The binder covers a patch of helix, strand and loop on its target, a bacterial GIY-YIG domain-containing protein. Aromatic side chains dominate this surface, with charged residues nearby. All structures and outcomes here come from computation, and none is an experimental measurement.

Target sequence: MRDYNFFVYITTNPKKTVLYVGVTNDLYTRMNQHYEDCKGKKKTFAGRYFCYNLIYFERHSYINHAIEREKEIKGWTRDKKVKLIDEFNPEWNFLNDEI

Starting binder, 94 residues: DEEKVLAIYIELESKLVTKALDLDLGKISFKEARRDFRKTLNSTRQAIEMVEKMKSKSKEVEKLLEELRKLYRNGMALLREVKREVEEEERANQ

Predicted complex (target, then binder):
Amino acid sequence: MRDYNFFVYITTNPKKTVLYVGVTNDLYTRMNQHYEDCKGKKKTFAGRYFCYNLIYFERHSYINHAIEREKEIKGWTRDKKVKLIDEFNPEWNFLNDEI
Amino acid sequence: DEEKVLAIYIELESKLVTKALDLDLGKISFKEARRDFRKTLNSTRQAIEMVEKMKSKSKEVEKLLEELRKLYRNGMALLREVKREVEEEERANQ
Repeated sequence: MRDYNFFVYITTNPKKTVLYVGVTNDLYTRMNQHYEDCKGKKKTFAGRYFCYNLIYFERHSYINHAIEREKEIKGWTRDKKVKLIDEFNPEWNFLNDEI
Repeated sequence: DEEKVLAIYIELESKLVTKALDLDLGKISFKEARRDFRKTLNSTRQAIEMVEKMKSKSKEVEKLLEELRKLYRNGMALLREVKREVEEEERANQ
């Protein structure tokens, strides 16, 4: 049986000043790409200069719901995104090892 | 003041990094990235000039000025790389 897993996620830099919203069907692989781009190969444009870590994710069974949610969250003010993160991850721990 | 400079820094860093990540994920073209990086870096340079003209700066503002300078240096390096990619695309299309 195949599980339908689509994730809307938010990543941040070590200083927790920048919030990037994304969507993926493989959260583990996507987070490793971000992390390894920063720590390893440094061949991506963002990875050479910025490191990003997972601080929020939510699961959706349908791709169209995940895409609509990603667009919604991207359009929020920073304060509204912060509120969402505070409710889910109040200590703002980096969640990369927990997925 | 410190709060205003911090807010400017966060906005500029967010714009630059978001576009760099969008570029890495294929969500925008190199030409779009070039345009957007140029725009953000012009604003960053203006912010640096504004903060440099302040007659009295707290230690916190001096630290933010250095962070703005670092952001500008990193962003200019990114812009130079994107310009090379645009040139490569233009040659490949001939």

The minibinder's first helix lies across target Val18, Tyr20, Phe45 and Ala46, while its third meets target Phe45, Arg48 and Tyr49. Each design is made from, and compared with, the best one so far, called the parent.

Q: What comes of changing threonine 18 to asparagine, aspartate 22 to leucine and leucine 78 to isoleucine?

A: The design scores below the parent. In the parent, Thr18 rests against target Tyr20, Asp22 hydrogen-bonds to it, and Leu78 touches target Phe45 and Tyr49. Leucine's side chain cannot make that hydrogen bond, a possible cost, but the new pose is uncertain.

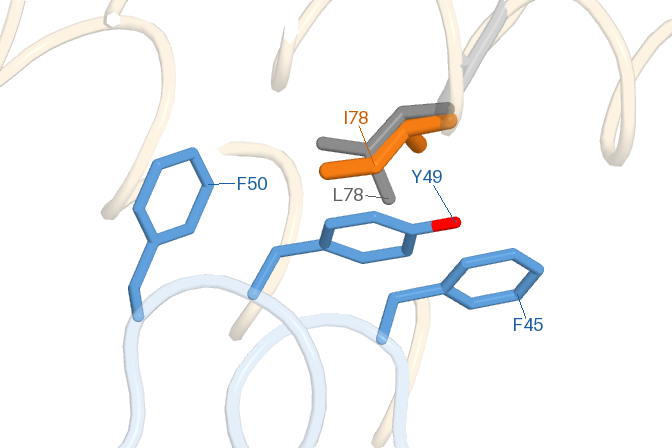
Leucine 78 (gray) to isoleucine (orange), with target Phe45, Tyr49 and Phe50 (blue) and the parent overlaid on the new pose. Each close-up shows one of several predicted models, with close polar atoms joined by dashes; the text counts only contacts that most of the models share.

Q: How about alanine 20 to tyrosine with aspartate 22 to tryptophan?

A: The modelled interaction gets much weaker. The parent's small Ala20 sits against target Ala46, and its Asp22 bonds to target Tyr20. Two large rings may be hard to accommodate here, though no reliable pose confirms this.

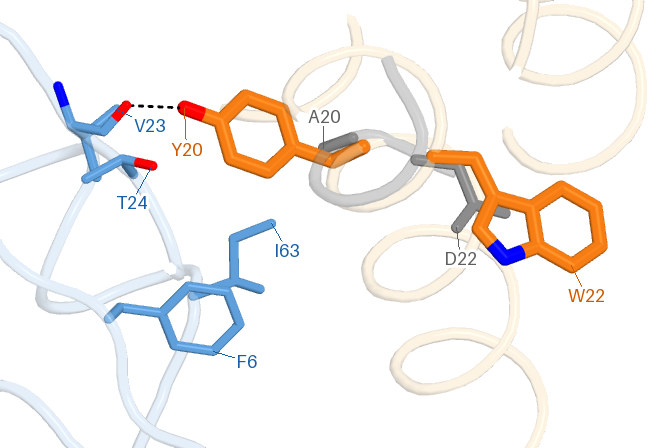
Alanine 20 to tyrosine and aspartate 22 to tryptophan, parent overlaid, with target Phe6, Val23, Thr24 and Ile63.

Q: What follows from aspartate 22 to leucine, aspartate 24 to leucine and leucine 71 to phenylalanine?

A: These changes are expected to hurt badly. Binder Asp24 hydrogen-bonds to the backbone of target Phe45 and Ala46, whereas binder Leu71 only grazes target Phe50. The new placement is unsettled, perhaps because replacing both aspartates removes polar anchors on that loop and on target Tyr20.

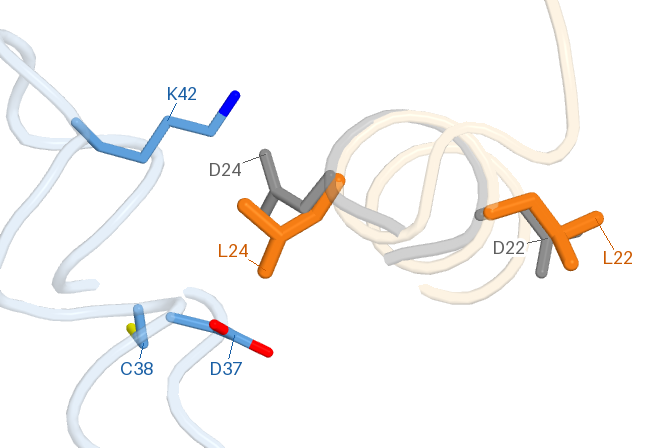
Aspartates 22 and 24 to leucine, parent overlaid, with target Asp37, Cys38 and Lys42.

Q: And isoleucine 10 to glutamine, glutamate 81 to leucine and valine 82 to tyrosine?

A: The set is predicted to be strongly deleterious. The parent's Ile10 meets target Thr17, and its Glu81 and Val82 lie against target Phe45. Leucine cannot keep Glu81's salt bridge to target Arg48, which may contribute; the new contacts are unclear.

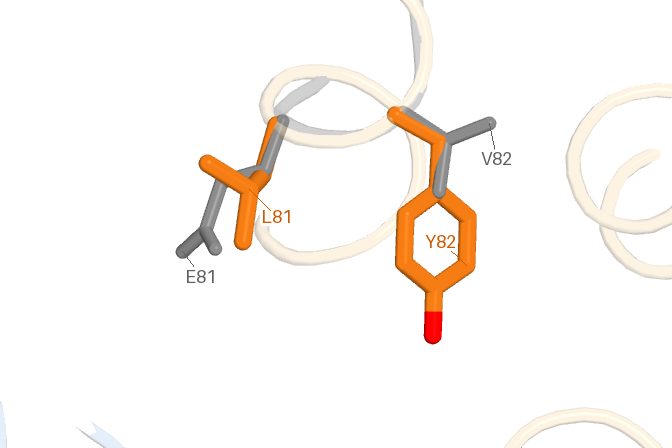
Glutamate 81 to leucine and valine 82 to tyrosine, parent overlaid, with no target residue near enough to draw.

Q: How do alanine 20 to tyrosine, leucine 25 to tryptophan and leucine 78 to valine fare?

A: They score below the parent. Binder Leu25 normally touches target Tyr20 and Arg30. Enlarging it and Ala20, while shortening the side chain facing target Phe45 and Tyr49, could spoil the fit, although the resulting arrangement is doubtful.

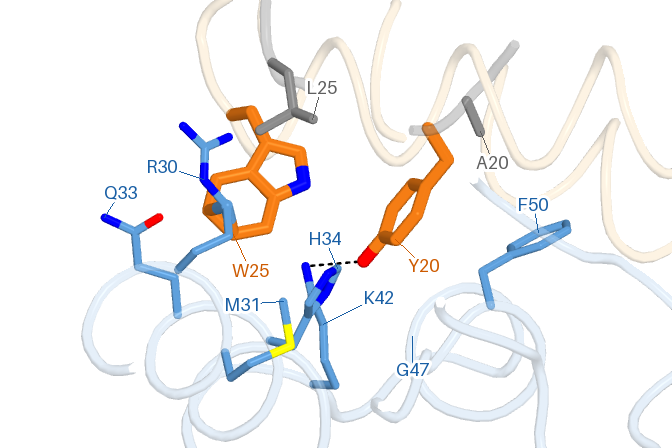
Leucine 25 to tryptophan and alanine 20 to tyrosine, with target Arg30, Gln33, His34 and Phe50.

Q: What about alanine 77 to methionine, leucine 78 to lysine and glutamate 81 to phenylalanine?

A: This design falls far below the parent. Binder Ala77 hardly reaches target Tyr49, but Leu78 and Glu81 both cover target Phe45. No dependable pose emerges; plausible costs are a charge in that nonpolar patch and the lost salt bridge to target Arg48.

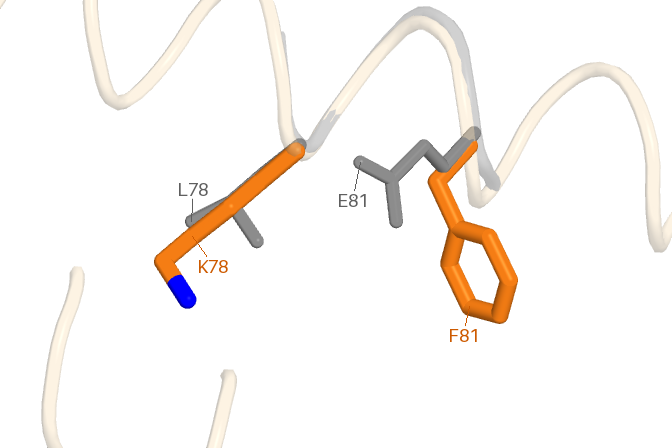
Leucine 78 to lysine and glutamate 81 to phenylalanine, parent overlaid, with no target residue within drawing range.

Q: What is the effect of glutamate 13 to tyrosine plus aspartate 24 to methionine?

A: The pair is expected to hurt considerably. The parent's Glu13 hydrogen-bonds to target Thr17, and its Asp24 to the backbone of target Phe45 and Ala46. Methionine is a poor substitute for that carboxylate, which may help explain why the binder finds no clear position.

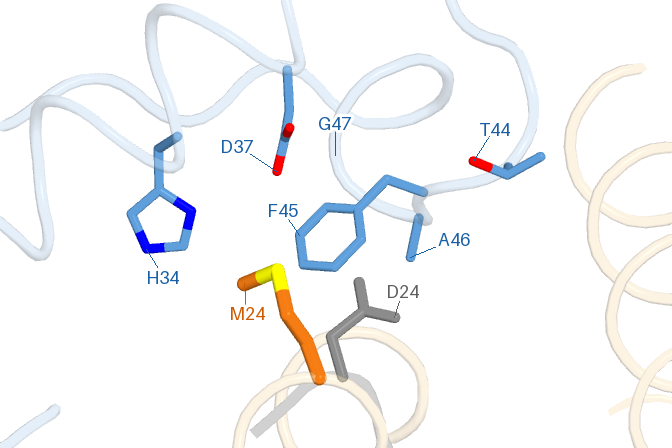
Aspartate 24 to methionine, with target Asp37, Thr44, Phe45 and Ala46.

Q: Suppose the changes are leucine 16 to tyrosine and threonine 18 to isoleucine?

A: The modelled interaction weakens. Binder Leu16 only brushes target Phe50, and binder Thr18 leans on target Tyr20. With the new pose uncertain, these contacts do not explain the result.

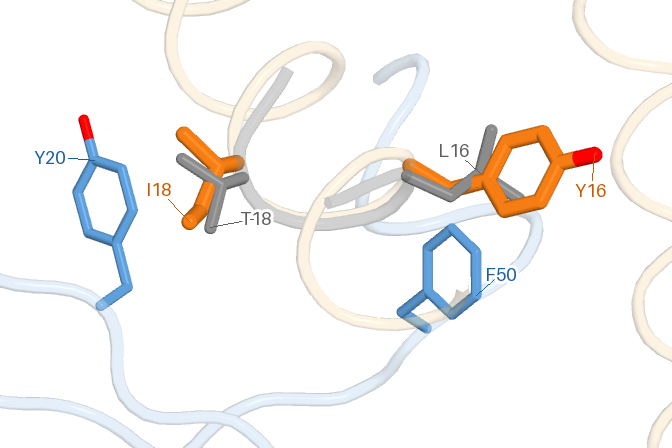
Threonine 18 to isoleucine and leucine 16 to tyrosine, with target Tyr20 and Phe50.

Q: What do glutamate 13 to phenylalanine and threonine 18 to tyrosine do?

A: They are predicted to be deleterious. Phenylalanine gives up the hydrogen bond to target Thr17, and a ring replacing binder Thr18 might crowd target Tyr20. The geometry is too unreliable to check either explanation.

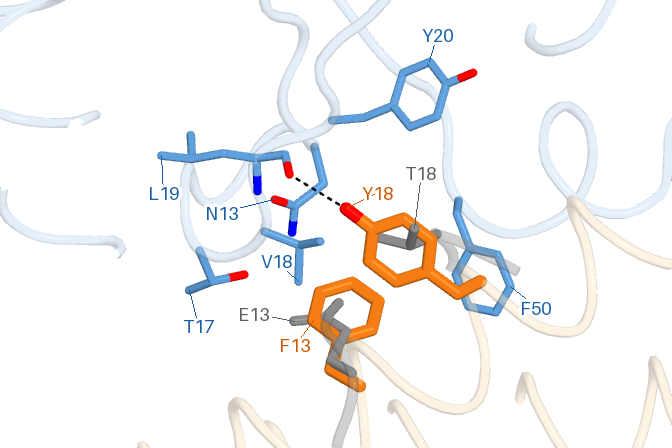
Glutamate 13 to phenylalanine and threonine 18 to tyrosine, with target Thr17, Val18, Leu19 and Tyr20.

Q: How does a design with glutamate 13 to valine, alanine 20 to phenylalanine and leucine 71 to tyrosine compare?

A: It scores below the parent. Valine cannot hydrogen-bond to target Thr17, and rings replace the side chains beside target Ala46 and Phe50. Crowding near Ala46 is again conceivable, but the binder's placement is ambiguous.

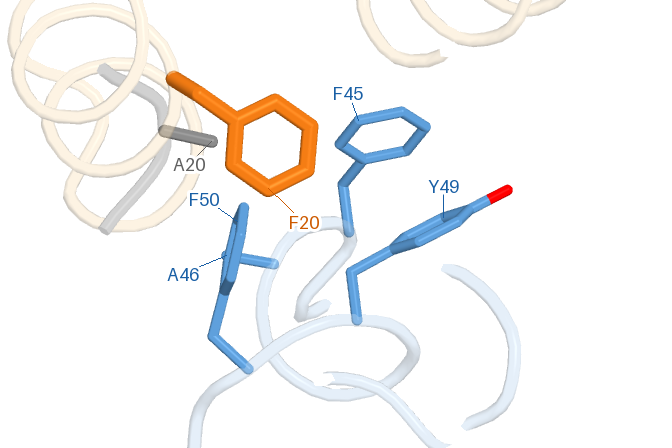
Alanine 20 to phenylalanine, with target Phe45, Ala46, Tyr49 and Phe50.

Q: What about aspartate 22 to tryptophan alongside asparagine 74 to leucine?

A: Together they are expected to hurt. In the parent, Asp22 bonds to target Tyr20 and Asn74 lies against target Tyr49. Losing the aspartate's bond may matter, though the replacements cannot be located with confidence.

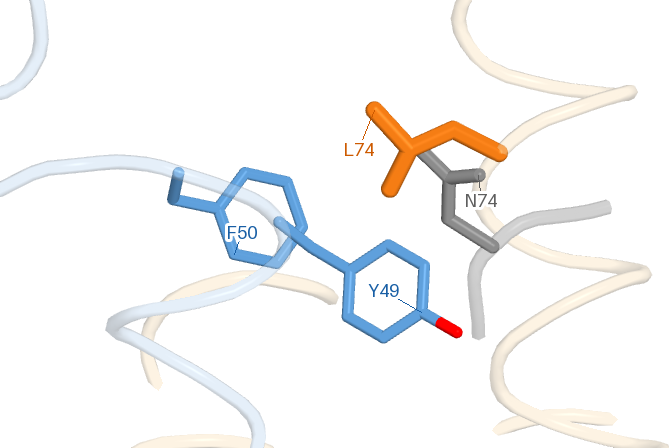
Asparagine 74 to leucine, with target Tyr49 and Phe50.

Q: Where do threonine 18 to tryptophan, aspartate 22 to lysine and lysine 27 to histidine lead?

A: The modelled interaction becomes far weaker. All three original residues contact target Tyr20, and Lys27, in a binder loop, also forms a salt bridge with target Glu70. Disturbing this polar cluster is a likely cost, although the new pose is poorly defined.

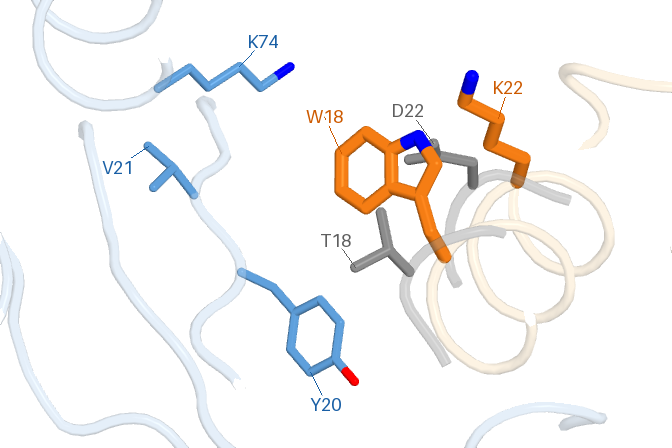
Threonine 18 to tryptophan and aspartate 22 to lysine, with target Tyr20, Val21 and Lys74.

Q: What happens with aspartate 24 to methionine, leucine 71 to aspartate and glutamate 81 to tyrosine?

A: The combination is predicted to be highly deleterious. It removes the carboxylates that hold the target's Phe45 loop and Arg48, and puts a charge near target Phe50. Without a trustworthy pose, their separate effects are hard to judge.

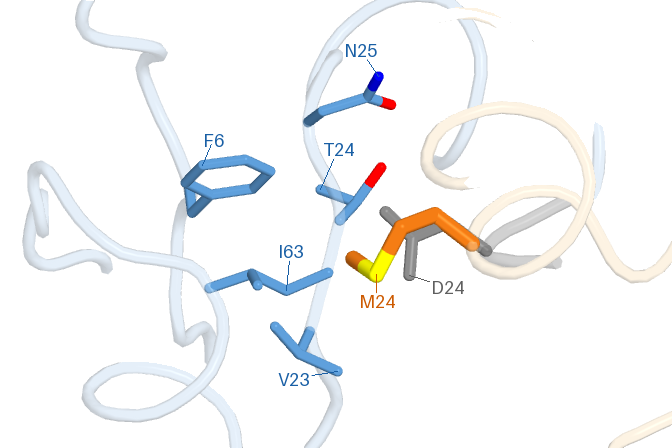
Aspartate 24 to methionine, parent overlaid, with target Phe6, Val23, Thr24 and Asn25.

Q: And isoleucine 10 to tyrosine, leucine 21 to methionine and aspartate 24 to glutamate?

A: This one scores below the parent. Binder Ile10 contacts target Thr17, and binder Leu21 sits among target Tyr20, Ala46 and Tyr52. Glutamate keeps Asp24's charge but may be too long for its backbone bonds, a guess given the uncertain structure.

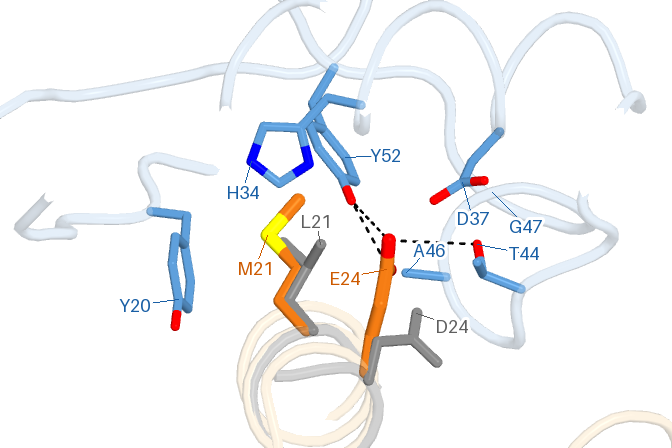
Aspartate 24 to glutamate and leucine 21 to methionine, with target Tyr20, Thr44, Ala46 and Tyr52.

Q: What results from alanine 20 to leucine, glutamate 32 to aspartate and glutamate 81 to arginine?

A: They are expected to hurt a great deal. Glu32, on the binder's second helix, has no lasting target contact. Added bulk at target Ala46 and a positive charge facing target Arg48 seem likelier causes, but the pose is unresolved. The starting binder remains the parent.

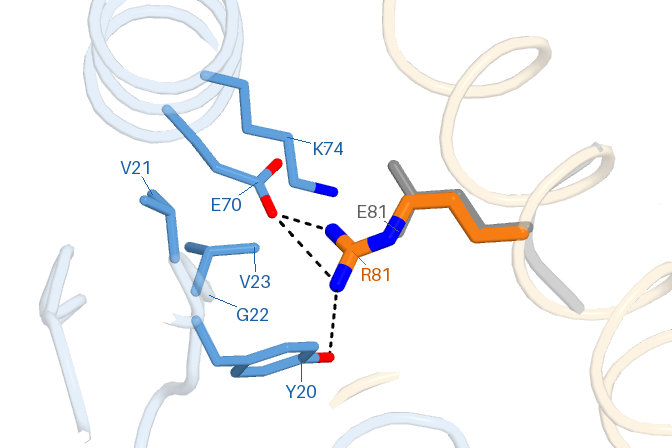
Glutamate 81 to arginine, parent overlaid, with target Tyr20, Glu70 and Lys74.

Q: How do serine 14 to aspartate and leucine 21 to methionine fare?

A: The modelled interaction gets much stronger, and both changes are carried forward. Binder Ser14 scarcely touches target Thr17 and Val18, whereas Asp14 hydrogen-bonds to the backbone of target Leu19. The flexible Met21 retains leucine's contacts with target Tyr20, Ala46 and Tyr52, and binder Ile10 now reaches target Arg78. A carboxylate suits an exposed backbone amide, so the new bond may steady the helix, but neither change is tested alone.

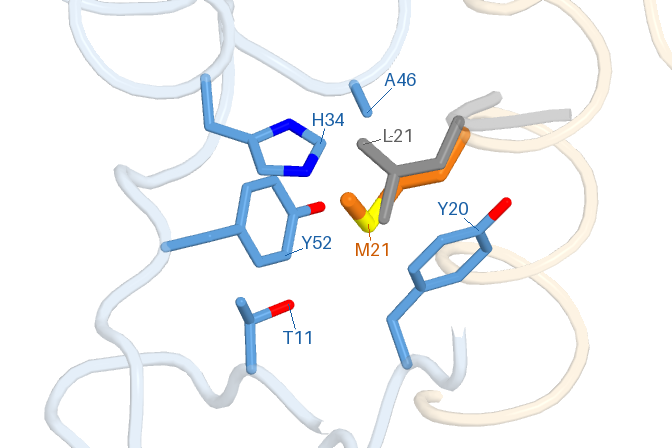
Leucine 21 to methionine, with target Thr11, Tyr20, His34, Ala46 and Tyr52.

Q: What comes of glutamate 13 to leucine, aspartate 24 to alanine and alanine 77 to threonine?

A: The design scores far below its new parent. Leu13 trades the hydrogen bond to target Thr17 for packing against target Phe45 and Tyr49. Ala24 loses the bonds to target Thr44, Phe45 and Ala46 and merely skims target Phe50, while Thr77 makes no consistent contact. The binder shifts, bringing its Leu16 and Val17 onto target Phe45 and taking its Ala20 off target Ala46. Losing the Asp24 anchor plausibly allows this slide.

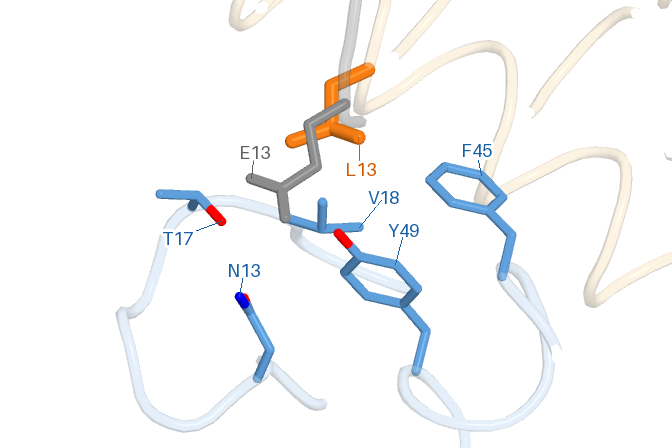
Glutamate 13 to leucine, with target Thr17, Val18, Phe45 and Tyr49.

Q: What about aspartate 14 to arginine, valine 17 to lysine and aspartate 24 to methionine?

A: These are predicted to be severely deleterious. Both aspartates that grip the target backbone disappear, and a charge replaces the valine nestled among target Val18, Phe50 and Tyr52. Any of these could account for the decline, and no convincing pose is found.

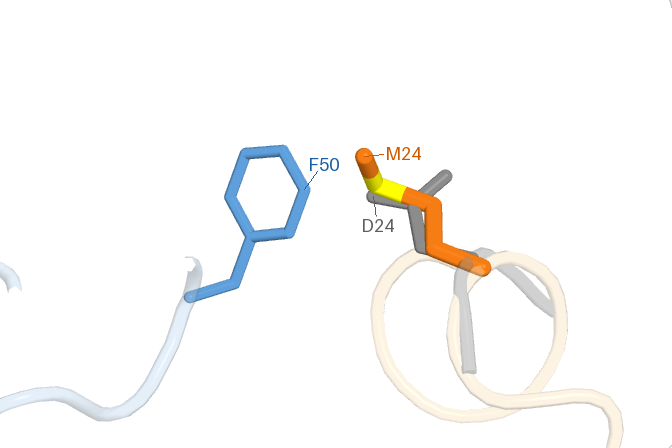
Aspartate 24 to methionine, parent overlaid, with target Phe50.

Q: What follows from glutamate 13 to leucine, alanine 20 to glycine and asparagine 74 to tryptophan?

A: The changes are expected to help, and all three are kept. Leu13 gives up the bond to target Thr17 but stays on target Val18 and adds Tyr49. Gly20 only brushes target Phe45 and Ala46, where alanine packs. Trp74 lays its broad ring against target Arg48 and Tyr49, although the earlier backbone hydrogen bond to Tyr49 is gone.

Binder Val17 and Met21 leave target Tyr52 and gain target Tyr49 and Cys51 respectively. Binder Leu25 adds target Gln33, and binder Asp24 loses its bond to target Thr44. Fuller coverage of Tyr49 may outweigh the losses, though no single change can be credited.

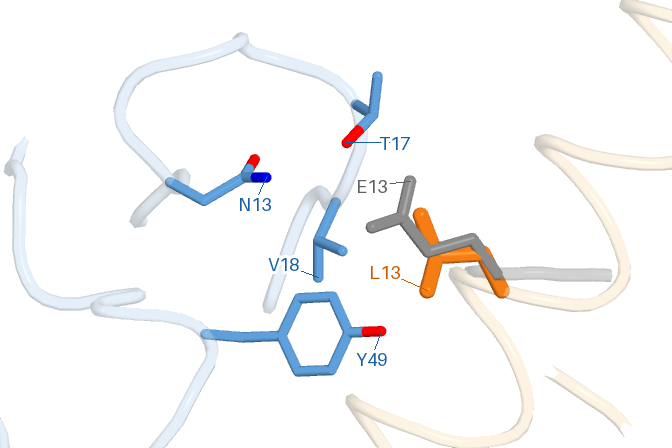
Glutamate 13 to leucine, with target Asn13, Thr17, Val18 and Tyr49.

This last design is the best overall, scoring far above the start with a confidently predicted interface. It carries Leu13, Asp14, Gly20, Met21 and Trp74.

Final sequence: DEEKVLAIYIELLDKLVTKGMDLDLGKISFKEARRDFRKTLNSTRQAIEMVEKMKSKSKEVEKLLEELRKLYRWGMALLREVKREVEEEERANQ

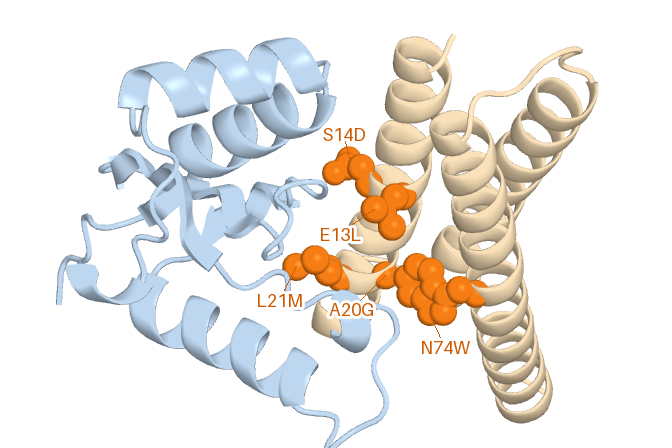
The final complex, with the target pale blue, the binder pale orange and side chains that differ from the start as orange spheres.

The predictions favor a nonpolar face held in place by short acidic side chains. Binder Asp14 bonds to the backbone of target Leu19, and binder Asp24 to that of target Phe45 and Ala46. Binder Asp22 engages target Tyr20 and Lys74, while binder Lys27 and Glu81 pair with target Glu70 and Lys43. For packing, binder Leu13, Val17 and Trp74 cover target Tyr49; binder Leu23, Phe30, Leu78 and Val82 surround target Phe45; and binder Thr18, Met21 and Leu25 meet target Tyr20.

Because changes always come in groups, the cautions are inferences. Every design that replaces binder Thr18, Asp22, Asp24, Leu78 or Glu81 scores below its parent, as does every one that enlarges position 20. The predictions thus favor preserving those residues, keeping binder position 20 small, and avoiding charge at the nonpolar positions 17 and 78.